Minibinder variants against a bacterial BadM/Rrf2 family transcriptional regulator

Target sequence: MRMTLHTDYALRMLIYVAARQNGVCTVNDVAKAYGLSRNHLLKVAQTLRDLGLVETTRGRAGGIRLAKPPAEIAIGALVRATEEDFSLAECMQANGRACAISPACRLKGMLHEALAAFLTVLDKYTLADIIQNKAVLGSLLRIDAQAA

Starting binder sequence: GKELERFEKAVERMIELYRELEKKYGDKLELSEEDEERIRRELEEVRRRNGKKAARILRYYRALAQEGGAEAIIRKLKELRERVRRKRRREEQ

The predicted pose of the binder on its target:
């Protein structure tokens, strides 16, 4: 089981924006801090905007900022939304083929339980829980140096 | 436009589905396997009819009420409906 890069980068972008002291940054700032593709992050920013988690503004002073307080950004809900076919086996996928033993398959039920447990753990956390060490995160991401 | 109108109708159908399920099972939604499959089919239909983006947004709002019952889910879906209505109004200006 593996989160997609899209989900990974969405979480990283939220962390960066939340760690920004004035709360506003550009996609380019995020790309530079993590050494990631700007074009990839533009698609990620659009997803976060679609979910109402960030807002964007135009112009020279424009950028992205959180649309909600970090405590209102549920990690499990984000992962559930961005991992559209987040399954452990082919028969669990939305377009997956039926397995010959499906009518009596105990393994499928066990795998559903395991996936539910994984997501339930993430449901306990918000972005606020991730950024409790905001000052340390800002230093590691060199946010203060970028703002200078 | 027409995309936002179709999405609003999809959200309304989901609200009606959860109201029906609440009537049948109560707030805790101890669903049969058949009715759980019904929800999955409806979400897949949103993806097919309204696109991947719309389905993702709807899944997100439903997921925000993951630990709640039917009332919590319906409340979140109504919040989504209002967001879509506001966006439609802005596009008309």
């Amino acid at each position: 089981m593996r989160m997609t890069l899209h989900t990974d980068y969405a979480l990283r972008m939220l962390i960066y924006v939340a760690a920004r002291q004035n709360g506003v940054c550009t996609v380019n700032d995020v790309a530079k801090a993590y050494g990631l593709s700007r074009n990839h992050l533009l698609k990620v920013a659009q997803t976060l905007r679609d979910l109402g988690l960030v807002e964007t503004t135009r112009g020279r002073a424009g950028g992205i900022r959180l649309a909600k307080p970090p405590a209102e950004i549920a990690i499990g809900a984000l992962v559930r939304a961005t991992e559209e076919d987040f399954s452990l086996a082919e028969c669990m996928q939305a377009n997956g083929r039926a397995c010959a033993i499906s009518p009596a398959c105990r393994l499928k039920g066990m795998l559903h339980e395991a996936l539910a447990a994984f997501l339930t753990v993430l449901d306990k956390y918000t972005l606020a829980d991730i950024i409790q060490n905001k000052a340390v995160l800002g230093s590691l991401l060199r946010i203060d140096a970028q703002a200078a | 436009g027409k995309e936002l109108e179709r999405f609003e109708k999809a959200v309304e159908r989901m609200i009606e589905l959860y109201r029906e399920l609440e009537k049948k099972y109560g707030d805790k939604l101890e669903l049969s396997e058949e009715d759980e499959e019904r929800i999955r089919r409806e979400l897949e239909e949103v993806r097919r009819r309204n696109g991947k983006k719309a389905a993702r947004i709807l899944r997100y709002y439903r997921a925000l009420a993951q630990e709640g019952g039917a009332e919590a889910i319906i409340r979140k879906l109504k919040e989504l409906r209002e967001r879509v209505r506001r966006k439609r109004r802005r596009e008309e200006q």

All structures and binding effects described here are computed, and none is measured.

1. With p.Lys53Tyr/p.Arg56Asn, predicted binding is much weaker than for the starting design, which remains the parent. In the parent's helix 3, Lys53 forms a salt bridge with target Asp50, while Arg56 pairs with target Glu84 and hydrogen-bonds to target Thr47. The variant cannot be placed reliably, plausibly because both positive charges facing this acidic surface are gone.

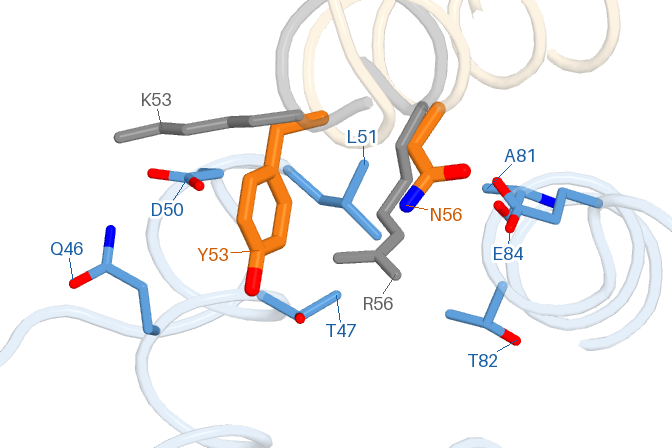
Binder p.Lys53Tyr/p.Arg56Asn near target Thr47, Asp50 and Glu84, with old side chains gray, new ones orange and target residues blue. The close-ups each come from a single predicted structure, whose polar contacts are dashed; a bond that most other predictions lack is treated as absent in the text.

2. The replacement p.Lys53Arg strengthens predicted binding and is carried forward. Arginine keeps the salt bridge to target Asp50 and also lies against target Gln46, suggesting that its longer reach is useful. Elsewhere, binder Arg83 gains a hydrogen bond to the backbone of target Arg49, and binder Lys52 loses its salt bridge to target Glu84.

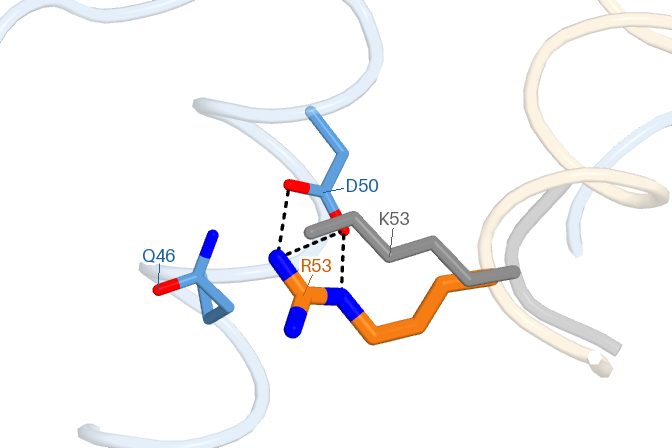
Binder p.Lys53Arg beside target Gln46 and Asp50.

3. Variant p.Arg47Asn/p.Ala63Met/p.Arg83His has far weaker predicted binding, and its position on the target is uncertain. The parent's Ala63 fits against target Ala77 and Arg80, where methionine may be too large. However, the variant also removes binder Arg83, which bonds from helix 4 to the target backbone, and Arg47, which grazes target Glu84.

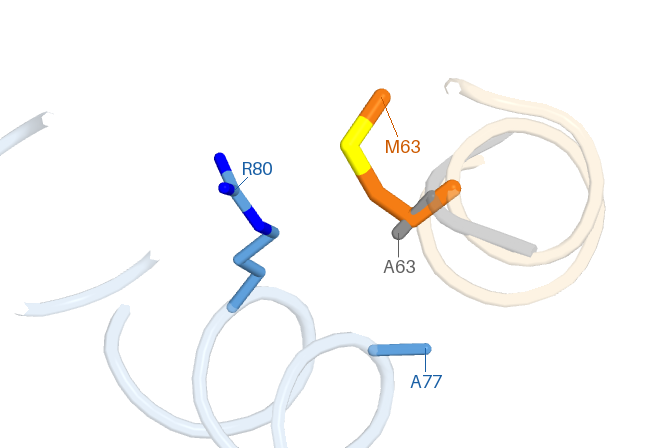
Binder p.Ala63Met with target Ala77 and Arg80.

4. For p.Leu31Trp/p.Glu42Ile/p.Gln66His, predicted binding is weaker. The parent's Gln66 rests on target Arg80, whereas histidine only brushes target Arg80 and Asp123. Binder positions 31 and 42 make no lasting target contact before or after, but could affect the fold.

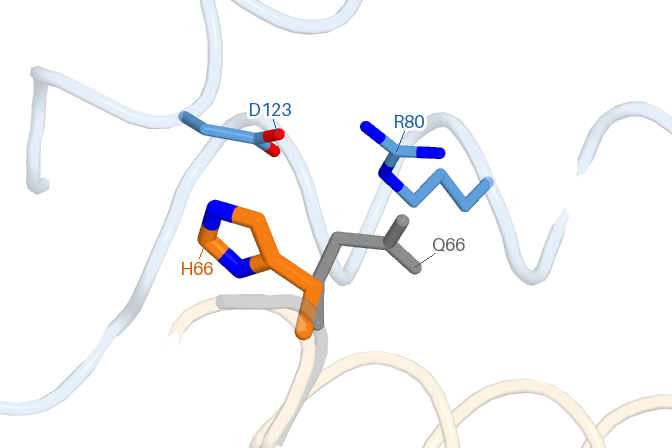
Binder p.Gln66His with target Arg80 and Asp123.

5. The pair p.Ala55Trp/p.Leu64Ile weakens predicted binding. Binder Trp55 gains contact with target Glu84, and Ile64 meets target Ala77 as leucine does. Binder Arg59 leaves target Glu84 and shifts its hydrogen bonding from the backbone of target Ala81 to that of Arg80 and Glu83, while binder Lys52 regains its salt bridge. These mixed changes do not clearly explain the loss.

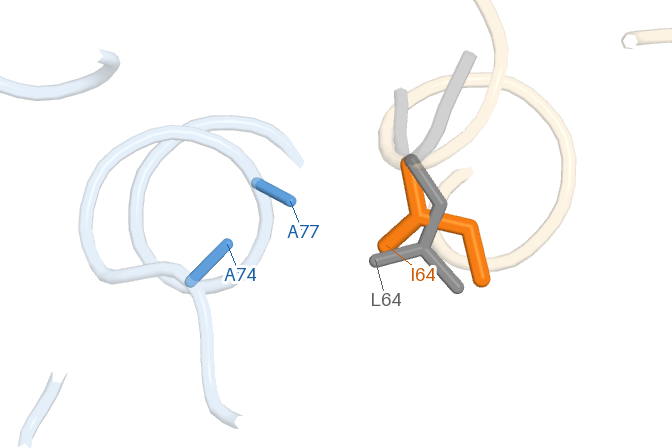
Binder p.Leu64Ile near target Ala74 and Ala77.

6. On its own, p.Tyr60Val makes predicted binding much weaker. The parent's tyrosine extends from helix 3 over a hydrophobic patch of target Leu51, Leu53, Ala77, Leu78 and Ala81. No dependable complex emerges with valine, which is probably too short to cover that surface.

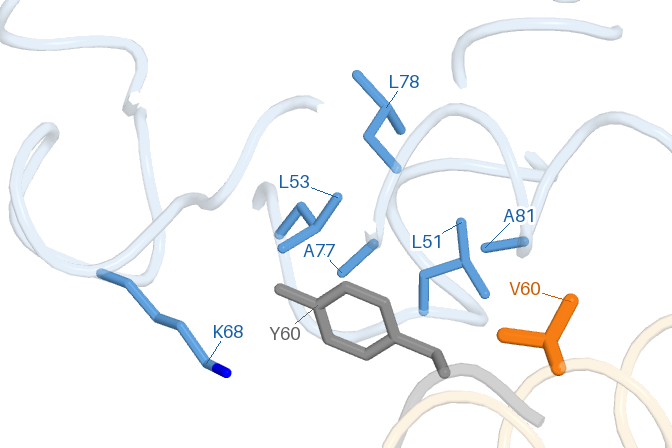
Binder p.Tyr60Val among target Leu51, Leu53, Ala77, Leu78 and Ala81.

7. With p.Ile15Leu/p.Ile57Gly/p.Gln66His, predicted binding is far weaker. Binder Ile57 lies against target Asp50, but glycine retains only a faint contact, with target Leu51, and may destabilize helix 3. Binder residue 66 moves from target Arg80 to Asp123, and residue 15 stays off the interface. The individual effects cannot be separated.

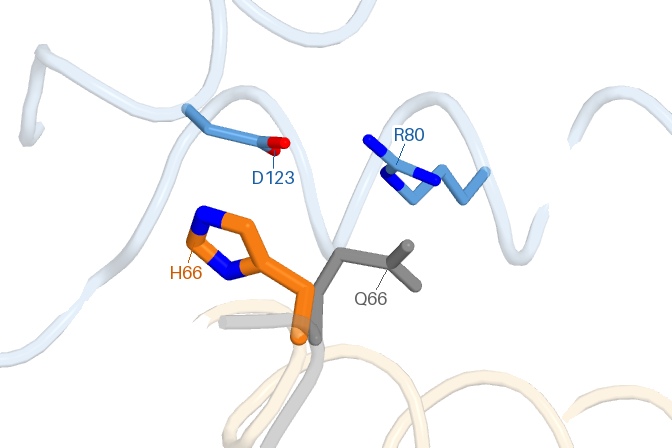
Binder p.Gln66His alongside target Arg80 and Asp123.

8. Variant p.Lys52Ile leaves predicted binding essentially unchanged, and the parent is retained. Both side chains lean on target Glu84, so a charge at binder position 52 appears dispensable. Binder Gln66 trades its contact with target Arg80 for a hydrogen bond to the backbone of target Asp123.

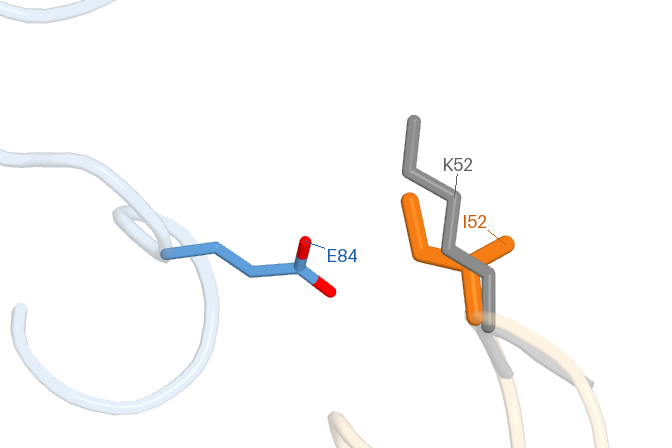
Binder p.Lys52Ile beside target Glu84.

9. Combining p.Lys52Ile/p.Arg59Lys/p.Glu91Ala gives stronger predicted binding and a new parent. Binder Arg59 bonds to the backbone of target Ala81; lysine instead rests on that alanine and bonds to the backbone of target Glu83. Binder Arg56 gains a hydrogen bond to target His6 while losing packing against target Thr47 and Ala81. Since p.Lys52Ile is neutral alone and binder position 91 has no stable target contact, Lys59 is a plausible contributor, although it is not isolated.

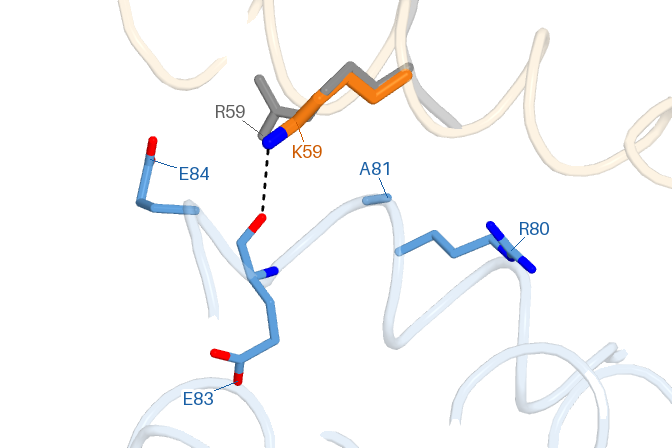
Binder p.Arg59Lys with target Arg80, Ala81, Glu83 and Glu84.

10. For p.Arg56Ala/p.Ala63Arg, predicted binding is much weaker, with no trustworthy placement of the binder. Alanine cannot reproduce the hydrogen bonds from binder Arg56 to target His6 and Thr47. Binder Arg63 would also bring bulk and like charge beside target Arg80, so either replacement could be responsible.

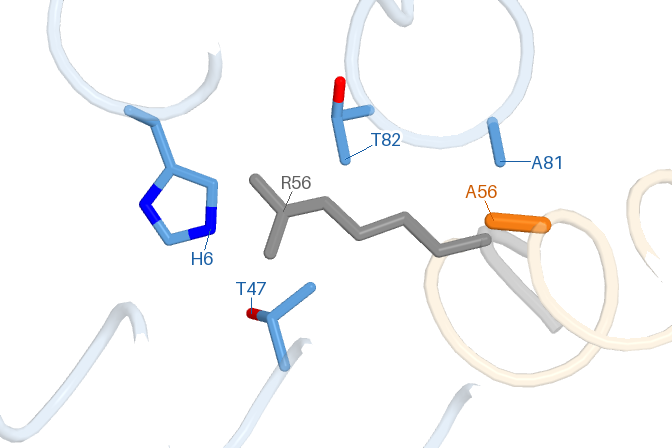
Binder p.Arg56Ala near target His6, Thr47, Ala81 and Thr82.

11. Variant p.Ala65Gly/p.Glu67Gln shows stronger predicted binding and becomes the parent. Binder Glu67 sits near the similarly charged target Asp123, whereas neutral glutamine settles against that residue and hydrogen-bonds to its backbone. Relief of repulsion is a likely explanation, though binder Gly65, outside the interface, may act indirectly. In helix 2, binder Arg40 gains contact with target His112.

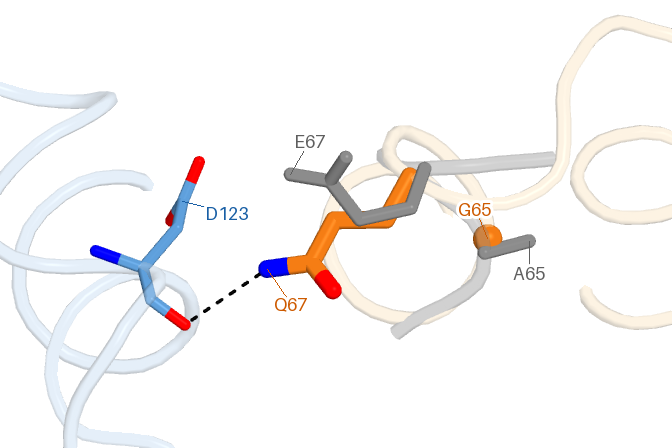
Binder p.Ala65Gly/p.Glu67Gln with target Asp123.

12. The combination p.Glu33Thr/p.Arg53Asn/p.Arg56Tyr greatly weakens predicted binding. Binder Asn53 hydrogen-bonds to target Thr47 and Asp50 but cannot form a salt bridge. Binder Tyr56 touches target His6, Thr47 and Thr82 without arginine's hydrogen bonds. Helix 2 contacts also lapse, including the salt bridge from binder Arg47 to target Glu84. The neutral contacts apparently do not make up for the charged ones.

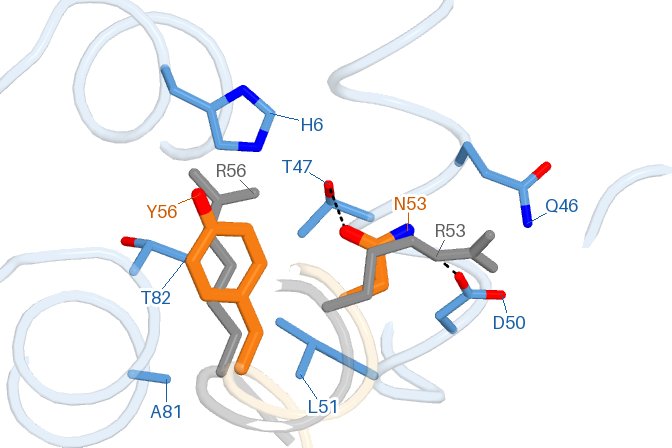
Binder p.Arg53Asn/p.Arg56Tyr near target His6, Gln46, Thr47, Asp50 and Thr82.

13. With p.Glu33Lys/p.Arg56Val/p.Arg83Lys, predicted binding is much weaker. Binder Val56 contacts target Ala81 instead of bonding to target His6 and Thr47, and binder Lys83 loses the hydrogen bond to the backbone of target Asp50. Both losses may matter more than the faint contacts that binder position 33 gives up with target Cys105 and Gly109.

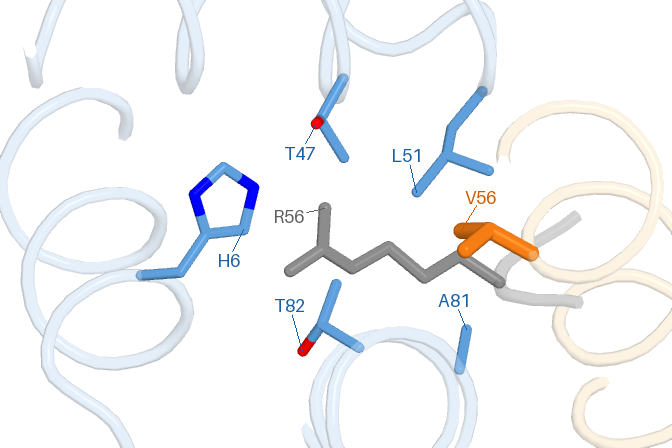
Binder p.Arg56Val with target His6, Thr47 and Ala81.

14. Introducing p.Glu44Trp/p.Arg53Pro makes predicted binding far weaker. Binder Trp44 removes a negative charge near target Glu84 and reaches target Ala94. Any benefit is probably outweighed by binder Pro53, which loses the salt bridge to target Asp50 and may distort helix 3. Binder Arg56 also disengages from target His6.

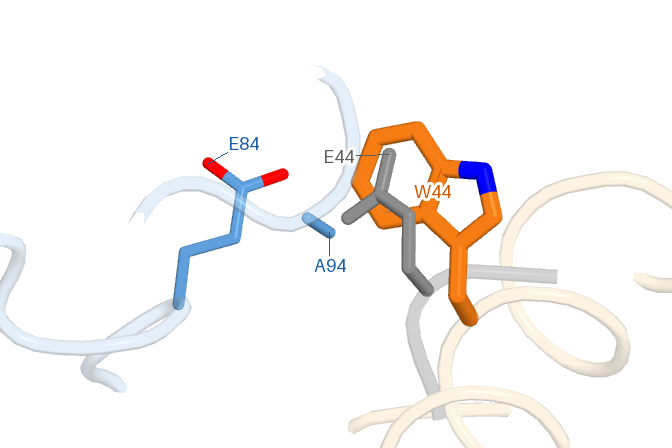
Binder p.Glu44Trp near target Glu84 and Ala94.

15. Variant p.Glu37Asp/p.Arg40Asn/p.Arg47Trp has weaker predicted binding. In the parent, these helix 2 positions respectively graze target Lys108, lie against target His112 and form a salt bridge with target Glu84. None of the new side chains holds a target contact, suggesting that this helix supports the interface.

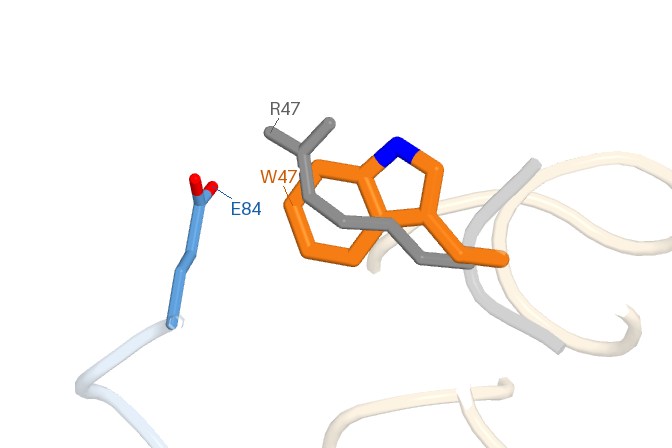
Binder p.Arg47Trp beside target Glu84.

16. The single replacement p.Lys59Gly sharply weakens predicted binding. Glycine loses the hydrogen bond to the backbone of target Glu83 and scarcely reaches target Ala81, while binder Arg40 leaves target His112. Both the missing side chain and a more flexible helix 3 may contribute.

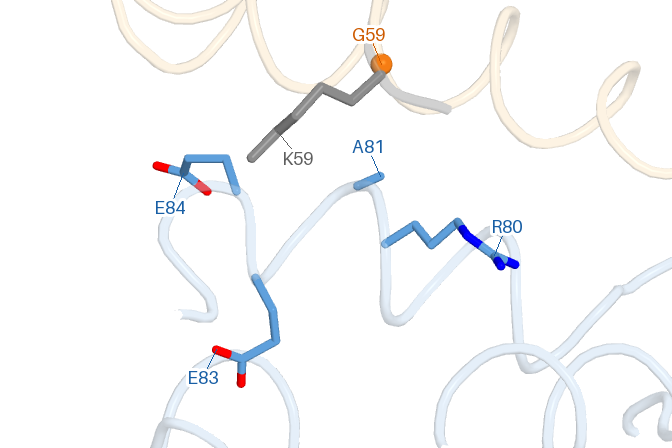
Binder p.Lys59Gly with target Arg80, Ala81, Glu83 and Glu84.

17. For p.Leu64Phe, predicted binding is much weaker. Leucine sits against target Ala77, whereas phenylalanine only skims target Glu72, Ala74 and Ala77, and binder Arg40 loses target His112. The ring appears to fit poorly, implying that shape matters here as well as hydrophobicity.

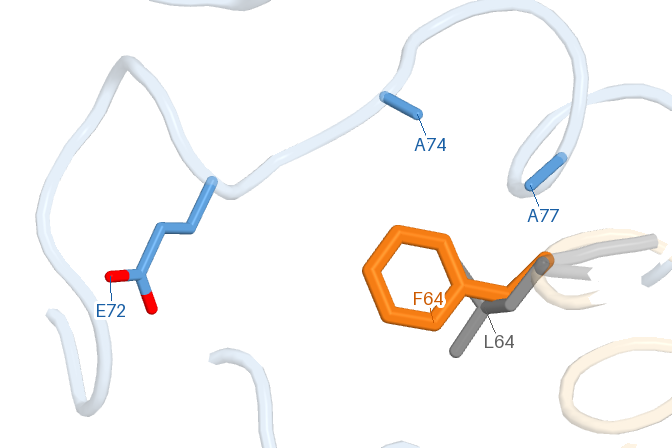
Binder p.Leu64Phe near target Glu72, Ala74 and Ala77.

18. Variant p.Arg40Pro/p.Arg53Leu/p.Leu64Glu gives far weaker predicted binding and no reliable bound arrangement. Judging from the parent, proline may disrupt binder helix 2, Leu53 cannot pair with target Asp50, and Glu64 puts a charge against nonpolar target Ala77. Any of these could account for the result.

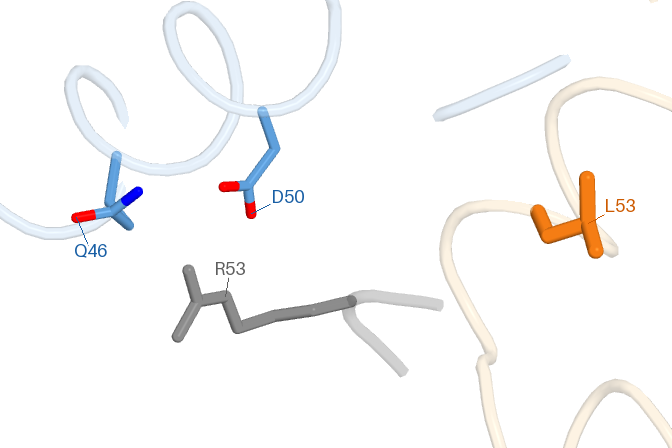
Binder p.Arg53Leu, superimposed on the parent's pose, with target Gln46 and Asp50.

The best design is variant 11, whose predicted binding is much stronger than that of the starting design. It carries p.Lys52Ile/p.Lys53Arg/p.Arg59Lys/p.Ala65Gly/p.Glu67Gln/p.Glu91Ala, and its interface is modelled with confidence.

Final binder sequence: GKELERFEKAVERMIELYRELEKKYGDKLELSEEDEERIRRELEEVRRRNGIRAARILKYYRALGQQGGAEAIIRKLKELRERVRRKRRRAEQ

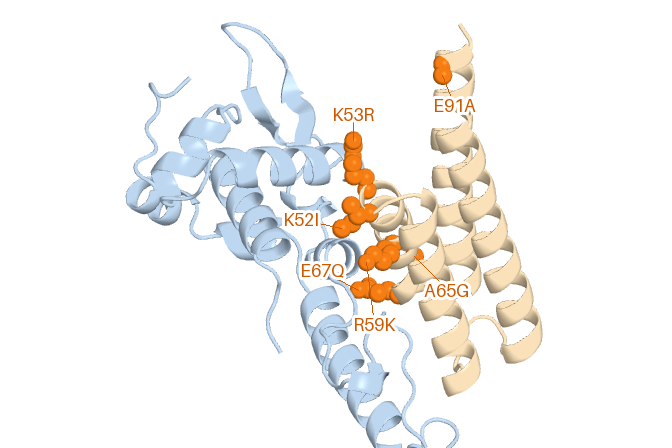
The whole final complex, with the target pale blue, the binder pale orange and side chains that differ from the start as orange spheres.

The predictions favor an interface carried by binder helix 3. At its center, a large aromatic Tyr60 covers the target's leucine and alanine patch, with a small Ala63 and an aliphatic Leu64 against target Ala77. Long basic side chains suit the polar rim: binder Arg53 for target Asp50 and Gln46, Arg56 for target His6 and Thr47, and Lys59 for the backbone of target Glu83. Neutral glutamines at binder positions 66 and 67 suit target Arg80 and Asp123. Binder Arg40, Arg47, Ile57 and Arg83 add supporting contacts, while position 52 tolerates lysine or isoleucine.

Single replacements argue against valine at binder position 60, glycine at 59 and phenylalanine at 64. Less directly, the combined variants suggest avoiding loss of the arginines at 53 and 56, bulk at 63, proline in the contacting helices, and an acidic side chain facing target Asp123.